The target is a bacterial toxin 50 domain-containing protein from Staphylococcus.

Target sequence, possibly a single domain: MKGKQTPSYTLLKNDELNKMLNQKFGTGRLIIENERKWKNKEIINFGQIIGKYYIDGKFIETKWGTVHYSKTGSHIIPNGKEGK

Starting nanobody binder, numbered sequentially along the chain: QVQLVESGGGLVQPGGSLRLSCAASGSIFSLSVMGWYRQAPGKQRELVAHIFSNGNTYYADSVKGRFTISRDNAKNTVYLQMNSLKPEDTAVYYCNEKTFRGPGGGSGGRRLYESWGQGTQVTVSS

Computed backbone of the complex, before any changes:
């Protein structure tokens, strides 16, 4: 870790999240670094509450998450609308 | 294991066209991204275009409107149609495939598997 923790968390079990990702794969917005490199991340609106994210001292329910595609195991980080 | 073989490179004059092909073997297409990258001598490899298994595409700004990526699932092949070629398009073009699969039973997230082709040279010169 770079000494940073995200307080975001999912409200669904991994099986449910994987099923939703199977349906939503490739439908979101790609995170491209310097217009040269896809960072293997995709911002997706899952269409239902998937978790909570932390802002201004509060946890807020969200339908949005950034998918981190990884060789060791992909995961979803809930965030505000459109990745905010 | 997926093996990727590029073809269709060559020498062409500015303003000309080329069509690259990338044939894949052993691919699993349910969750995949295929794409083209390029690398000129002395430069970093850069993304040119991606196509997702659902058909969605991405293009680098430098090639938008000139290049078109497409996919033929029956032939397990991805194409890059390159029109209005410029000397700055000179590079080795590499096919890339990313697949996202397993473990399946909910014990962990899908894992990324990545394969690269050998590259095909494109030279745009008067």
């Amino acid at each position: 870790m770079k000494g940073k923790q995200t307080p975001s968390y999912t409200l669904l079990k991994n099986d449910e999240l994987n099923k939703m990702l199977n349906q939503k794969f490739g439908t979101g917005r790609l995170i491209i670094e310097n217009e040269r490199k896809w960072k293997n991340k995709e911002i997706i609106n899952f269409g239902q509450i998937i978790g909570k994210y932390y802002i201004d001292g509060k946890f807020i329910e969200t339908k949005w998450g950034t998918v981190h595609y990884s060789k060791t195991g992909s995961h979803i980080i809930p965030n505000g609308k459109e990745g905010k | 294991q997926v093996q990727l073989v590029e073809s269709g490179g060559g020498l062409v004059q500015p303003g000309g066209s080329l069509r690259l092909s990338c044939a894949a073997s052993g691919s699993i297409f349910s969750l995949s991204v295929m794409g083209w990258y390029r690398q000129a001598p002395g430069k970093q490899r850069e993304l040119v275009a991606h196509i997702f298994s659902n058909g969605n595409t991405y293009y680098a700004d430098s090639v938008k409107g000139r290049f078109t990526i497409s996919r033929d699932n029956a032939k397990n092949t991805v194409y890059l149609q390159m029109n209005s070629l410029k000397p700055e398009d000179t590079a080795v073009y590499y096919c890339n495939e990313k697949t996202f699969r397993g473990p399946g039973g909910g014990s962990g997230g899908r894992r990324l598997y990545e394969s690269w082709g050998q590259g095909t040279q494109v030279t745009v010169s008067s």

Nothing here comes from measurement: all structures and outcomes are computed predictions.

## Round 1

Is Arg110→Val, in the binder's CDR3, predicted to be good or bad for binding?

Result: Bad, so the starting design remains the incumbent, the best so far. Arginine hydrogen-bonds to Asn22 on a target helix. Valine keeps the bonds to target Ser74 and touches Leu21 but loses Asn22, suggesting that a long polar side chain suits this spot.

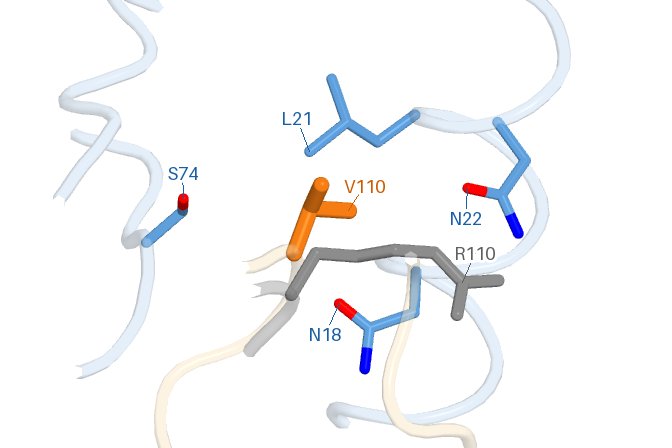
Arg110→Val near target Leu21, Asn22 and Ser74, with the old side chain gray, the new one orange and target residues blue. Each close-up shows one of several predicted models, with close polar atoms joined by dashes; the discussion ignores those that don't recur across predictions.

## Round 2

Would you expect Phe100→Tyr, in CDR3, to help the binder engage the target?

Result: No, it should hinder engagement, and is dropped. Phenylalanine rests against target Phe25 and Tyr69. Tyrosine keeps Tyr69 but trades Phe25 for Leu21 and Ser74, perhaps because its added hydroxyl is hard to accommodate here.

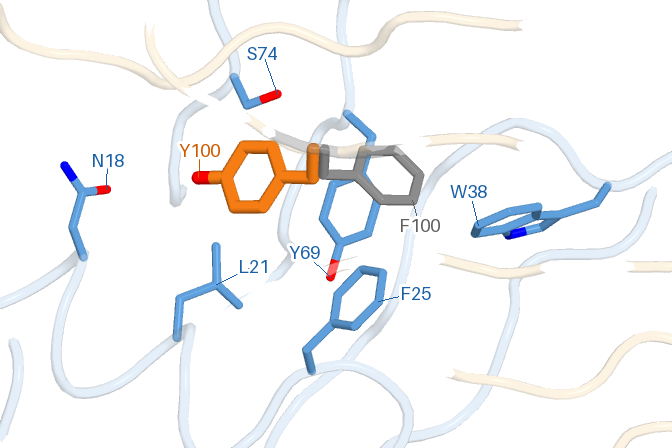
Phe100→Tyr among target Leu21, Phe25, Tyr69 and Ser74.

## Round 3

Is the Val33→Phe variant, altered in CDR1, predicted to bind less or more avidly than the incumbent?

Result: Far less avidly, and it is discarded. Both side chains touch target Phe25 and Trp38, but with phenylalanine the binder's His50 and Phe52 lose Trp38. The ring probably crowds its neighbours.

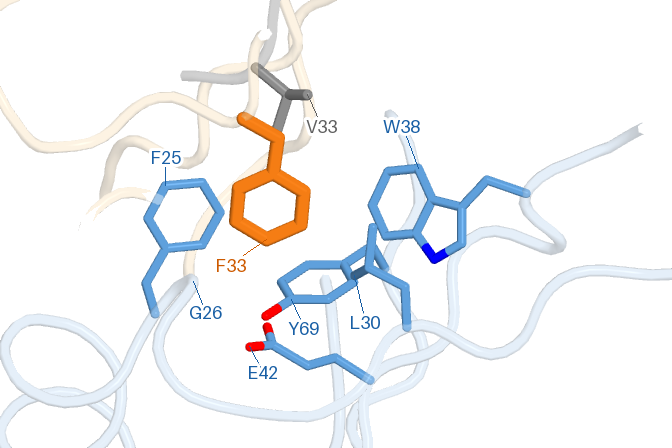
Val33→Phe beside target Phe25 and Trp38.

## Round 4

Is Leu31→Met, in CDR1, good or bad for predicted binding?

Result: Neither good nor bad, so leucine stays. Methionine keeps the contact with target Phe25 and exchanges Asn22 for Leu21. A flexible hydrophobic chain of similar size seems to serve about as well.

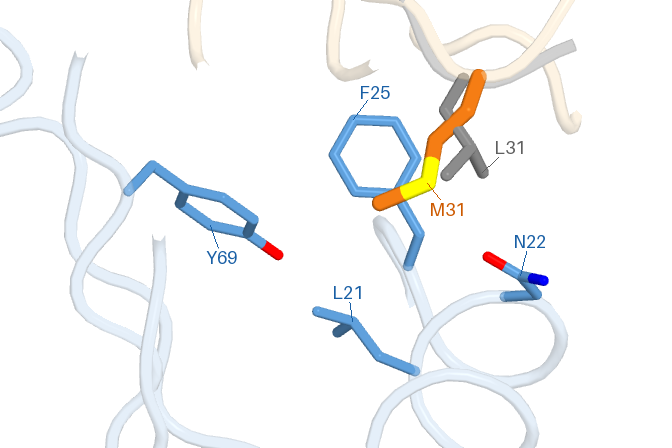
Leu31→Met near target Leu21, Asn22 and Phe25.

## Round 5

Should Phe52→Leu, in CDR2, help the binder engage the target?

Result: No, it is expected to hinder engagement, and is set aside. Phenylalanine spans the target's loop residues Phe25, Gly26, Leu30 and Trp38, while leucine reaches only Gly26 and Leu30. The binder shifts, gaining contact with target Ile32 as its own Leu31 loses Asn22 and Phe25. The broad ring may steady the whole arrangement.

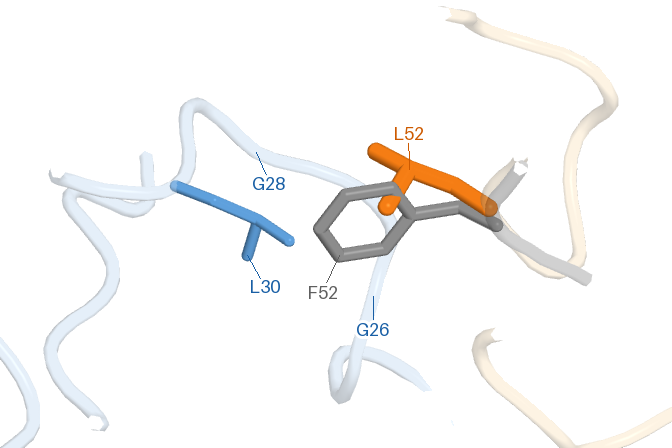
Phe52→Leu near target Gly26 and Leu30, with the old binder laid onto the new pose.

## Round 6

With Ser32→Thr in CDR1, is binding modelled as less or more avid than the incumbent's?

Result: About equally avid, and serine stays. Both residues only graze target Phe25, so the extra methyl group appears to matter little.

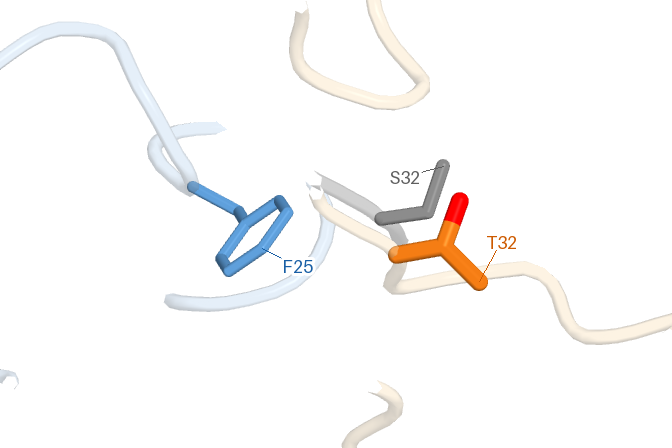
Ser32→Thr beside target Phe25.

## Round 7

Good or bad for predicted binding: Phe52→His?

Result: Very bad, and it is not kept. The variant has no reliable modelled position on the target, so its contacts cannot be read. A smaller, polar ring is plausibly a poor match for the hydrophobic patch of target Phe25, Leu30 and Trp38.

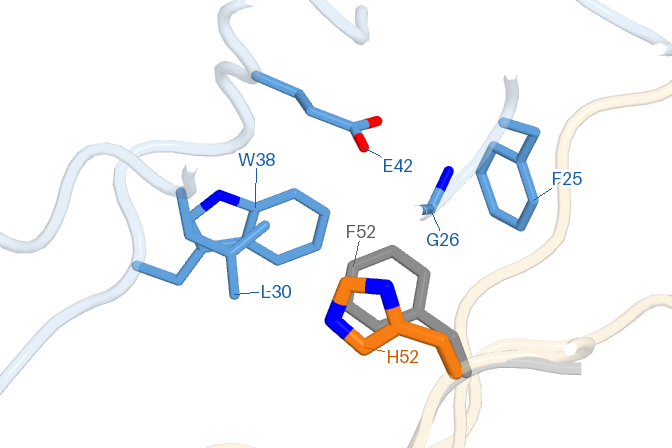
Phe52→His near target Phe25, Leu30 and Trp38, with the variant laid onto the earlier design's pose.

## Round 8

Would you expect Lys98→Trp, in CDR3, to aid engagement?

Result: No, it should hinder it severely, so lysine stays. Either residue lies against target Trp38, but tryptophan costs the binder's Phe52 its own contact there. A rigid double ring may be too bulky where a slender chain fits.

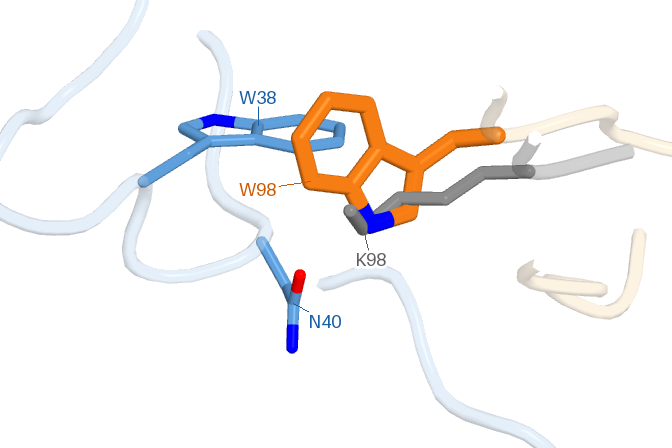
Lys98→Trp beside target Trp38 and Asn40.

## Round 9

Does the Ser32→Leu variant bind less or more avidly than the incumbent in the predictions?

Result: Much less avidly, and it is dropped. Where serine hardly meets the target, leucine presses against Phe25 and Tyr69, while the binder's Leu31 loses Asn22. Since threonine is tolerated, the likely trouble is size: added contact can mean crowding.

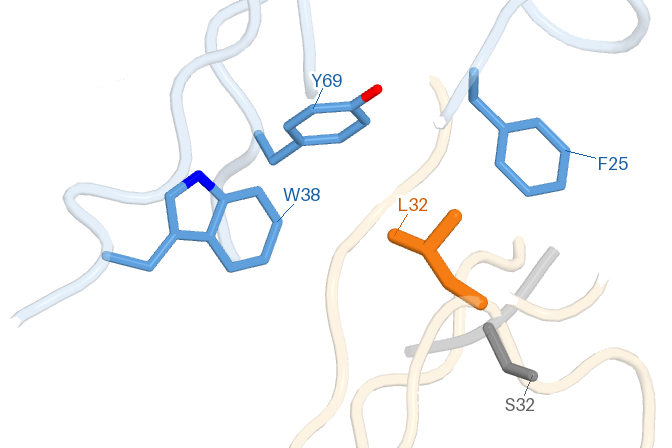
Ser32→Leu near target Phe25, Trp38 and Tyr69.

## Round 10

Is Leu31→Val predicted to be good or bad for binding?

Result: Bad, and the incumbent stands. Valine still touches target Asn22 and Phe25, so its own contacts do not explain the decline. Elsewhere, binder Phe52 loses Trp38 and binder Gly108 its bond to Asn18. Perhaps the longer leucine and methionine seat the binder better.

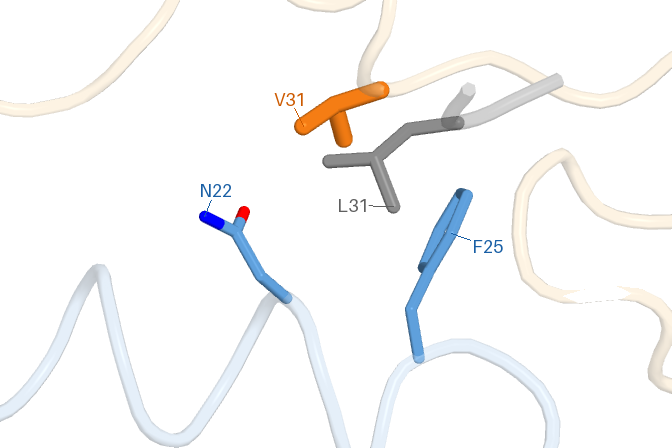
Leu31→Val beside target Asn22 and Phe25.

## Round 11

Would you expect Leu112→Ala, in CDR3, to help engagement?

Result: No, it should hinder it greatly, so leucine stays. The backbone hydrogen bond to Ser70 on a target strand survives, but the packing against Ser70 and Lys71 disappears. Backbone pairing apparently needs a substantial side chain to support it.

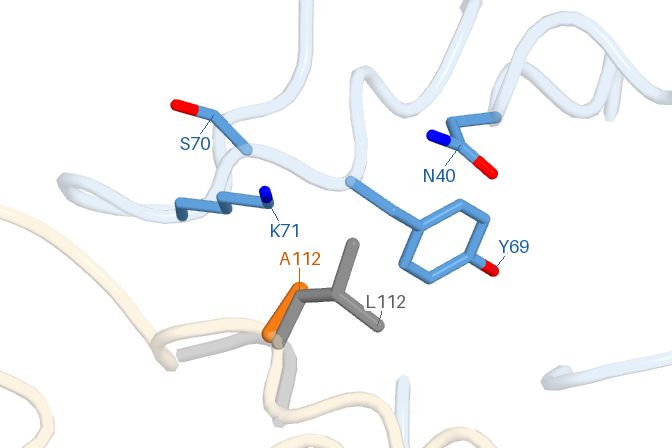
Leu112→Ala near target Tyr69, Ser70 and Lys71.

## Round 12

Is the Tyr58→Asp variant, altered in CDR2, expected to bind less or more avidly than the incumbent?

Result: Less avidly, and it is discarded. Tyrosine covers target Leu30 and Ile32, whereas aspartate reaches only Leu30. A short, charged group is probably a poor partner for these hydrophobic side chains.

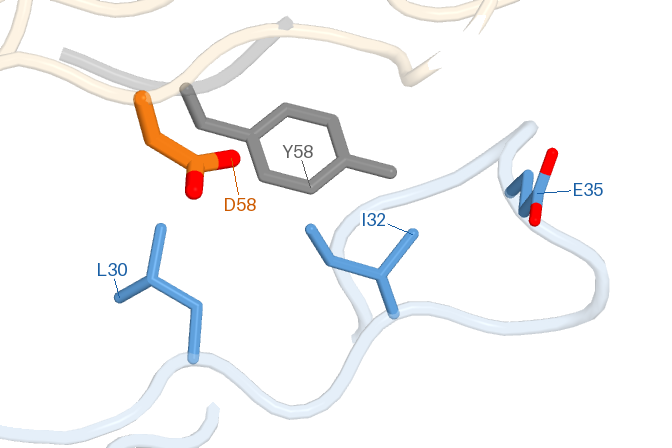
Tyr58→Asp near target Leu30, Ile32 and Glu35.

## Round 13

Good or bad for predicted binding: Phe52→Val?

Result: Very bad, so phenylalanine stays. Of the ring's target partners, valine retains only Gly26, and the binder's Val33 and His50 lose Trp38 too. The decline from phenylalanine through leucine to valine suggests that hydrophobic area matters here.

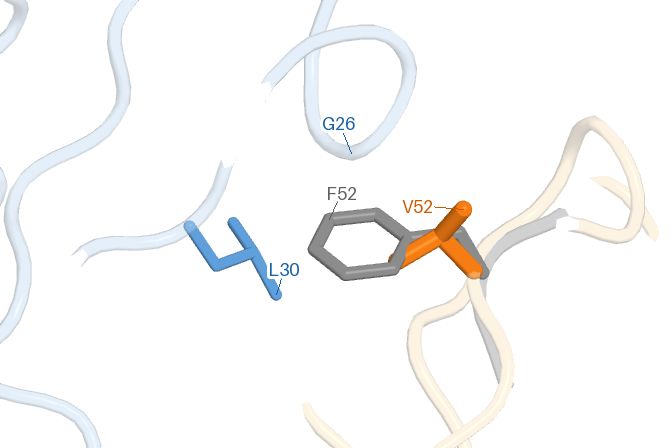
Phe52→Val near target Gly26 and Leu30, with the old binder laid onto the new pose.

## Round 14

Should Gly106→Leu, in CDR3, help the binder engage the target?

Result: No, predicted engagement seems essentially unaffected, and glycine stays. Glycine only brushes target Asp15 and Asn18. Leucine makes a backbone hydrogen bond with target Thr72, while binder Gly108 loses its bond to Asn18. These may offset each other, and the new side chain finds nothing to lie against.

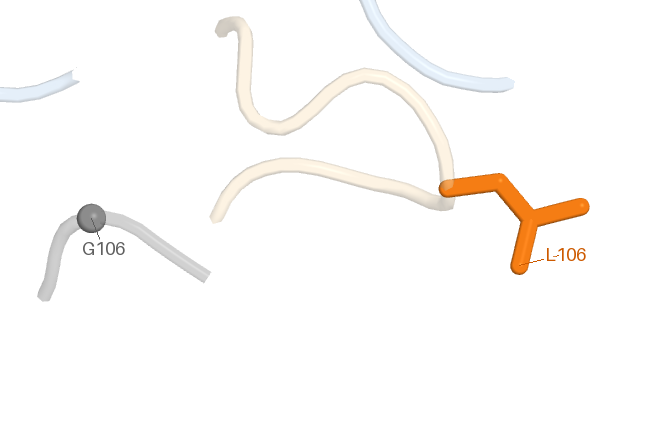
Gly106→Leu, with the old binder laid onto the new pose and no target residue close enough to draw.

## Round 15

Is the Gly108→Phe variant, altered in CDR3, predicted to bind less or more avidly than the incumbent?

Result: More avidly, and it becomes the incumbent. Glycine offers only a backbone hydrogen bond to target Asn18. Phenylalanine keeps it and settles between the target's helical Leu17, Asn18 and Leu21 and its Val67, Ser74, His75 and Ile76. Binder residues 105, 107 and 108 also gain backbone bonds, to target Thr72 or Ser74. The ring probably anchors a flexible, glycine-rich loop on a largely hydrophobic surface.

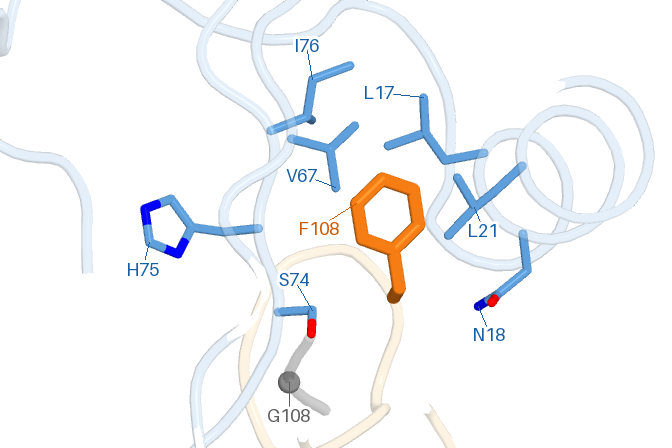
Gly108→Phe among target Leu17, Leu21, Val67, His75 and Ile76, with the old binder laid onto the new pose.

## Round 16

With Phe108 in the binder, is Arg110→Val good or bad for predicted binding?

Result: Very bad, so arginine stays. It now hydrogen-bonds to both Asn18 and Asn22 of the target, and valine keeps only the bonds to Ser74. The greater polar role may explain why the penalty exceeds that in round 1.

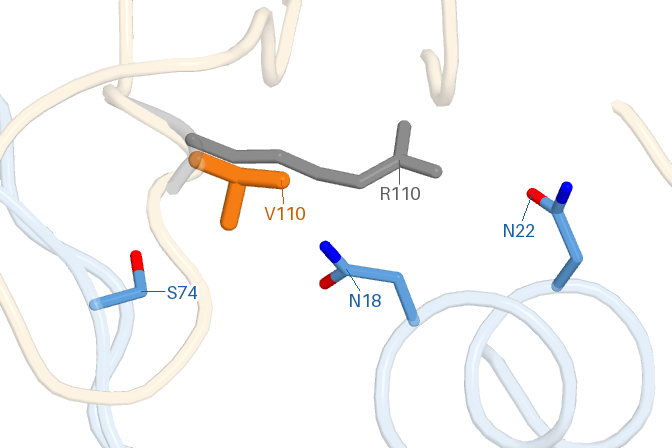
Arg110→Val near target Asn18, Asn22 and Ser74.

## Round 17

Would you expect Leu112→Ala to help engagement in the Phe108 design?

Result: No, it should hinder it sharply, and is dropped. Alanine keeps both the backbone bond and some packing with target Ser70, but loses Lys71. As in round 11, a methyl group seems too small for the space.

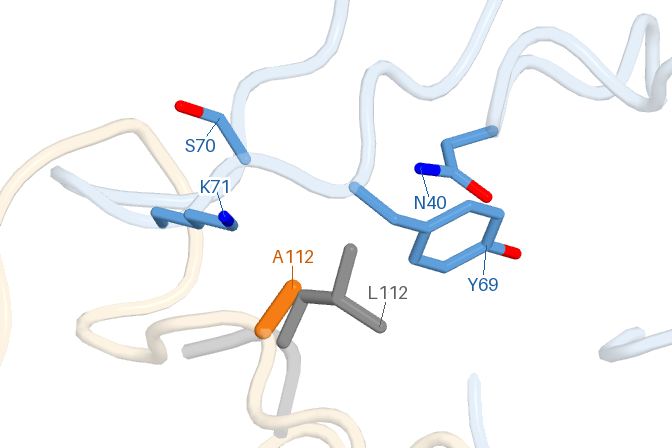
Leu112→Ala beside target Ser70 and Lys71.

## Round 18

Is the Phe100→Leu variant predicted to bind less or more avidly than the incumbent?

Result: More avidly, and it takes over as incumbent, retaining Phe108. Leucine keeps target Phe25 and Tyr69 but gives up Trp38, which phenylalanine touches in the preceding design. Backbone hydrogen bonds shift too: binder Pro103 gains target Asn18, and Gly106 and Phe108 gain Asn14, while Gly105 and Ser107 lose Thr72 and Ser74. The smaller side chain may let CDR3 settle better against the helix.

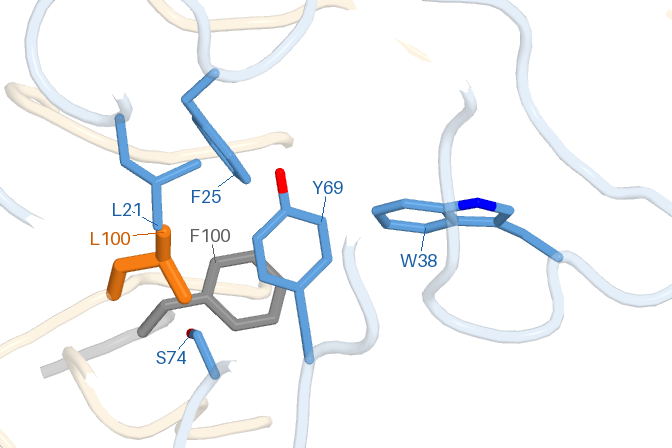
Phe100→Leu among target Phe25, Trp38 and Tyr69.

## Round 19

Good or bad for predicted binding: Leu100→Tyr?

Result: Very bad, so leucine stays. As in round 2, tyrosine keeps target Tyr69 but leaves Phe25 for Leu21 and Ser74. The backbone bonds gained in round 18 vanish, consistent with a position that prefers a compact, nonpolar side chain.

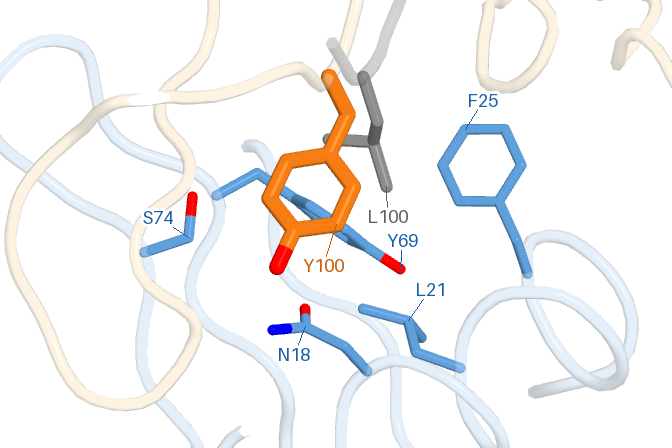
Leu100→Tyr among target Leu21, Phe25, Tyr69 and Ser74.

## What does this target want from a binder?

The best design carries Gly108→Phe and Phe100→Leu. It is predicted to bind far better than the starting design, with a confidently modelled interface.

Its sequence: QVQLVESGGGLVQPGGSLRLSCAASGSIFSLSVMGWYRQAPGKQRELVAHIFSNGNTYYADSVKGRFTISRDNAKNTVYLQMNSLKPEDTAVYYCNEKTLRGPGGGSFGRRLYESWGQGTQVTVSS

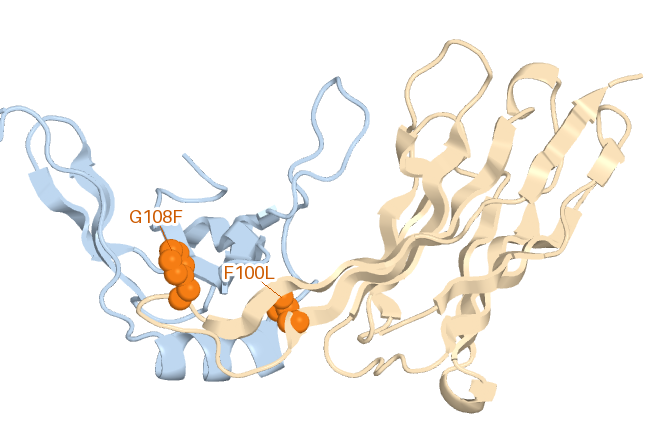
The whole final complex, with the target pale blue, the binder pale orange and side chains that differ from the start as orange spheres.

The predictions favor a close hydrophobic fit around target Phe25, Leu30, Ile32 and Trp38. On the binder, that means a broad nonpolar ring at 52, tyrosine at 58, leucine or methionine at 31, and compact residues at 32 and 33. Slender Lys98 is preferred to tryptophan beside target Trp38, and leucine at 100 suits target Phe25 and Tyr69 better than either ring tried.

Along the target's helix and strands, they favor a CDR3 that combines hydrogen bonds with packing. Binder Arg110 supplies polar reach to Asn22, and Leu112 backs its main-chain bond to Ser70 with hydrophobic bulk. Phenylalanine is preferred to glycine at 108, though its exact seat is uncertain: in the final model it lies along target Thr72 to His75, no longer against Leu17 and Leu21. The binder's framework also meets target Arg36, through a Glu46 salt bridge and a Leu47 backbone bond, but no round varies these residues.

The predictions argue against adding much bulk at binder positions 32, 33 and 98, shortening the side chains at 31, 52, 110 and 112, and introducing histidine at 52, aspartate at 58 or tyrosine at 100.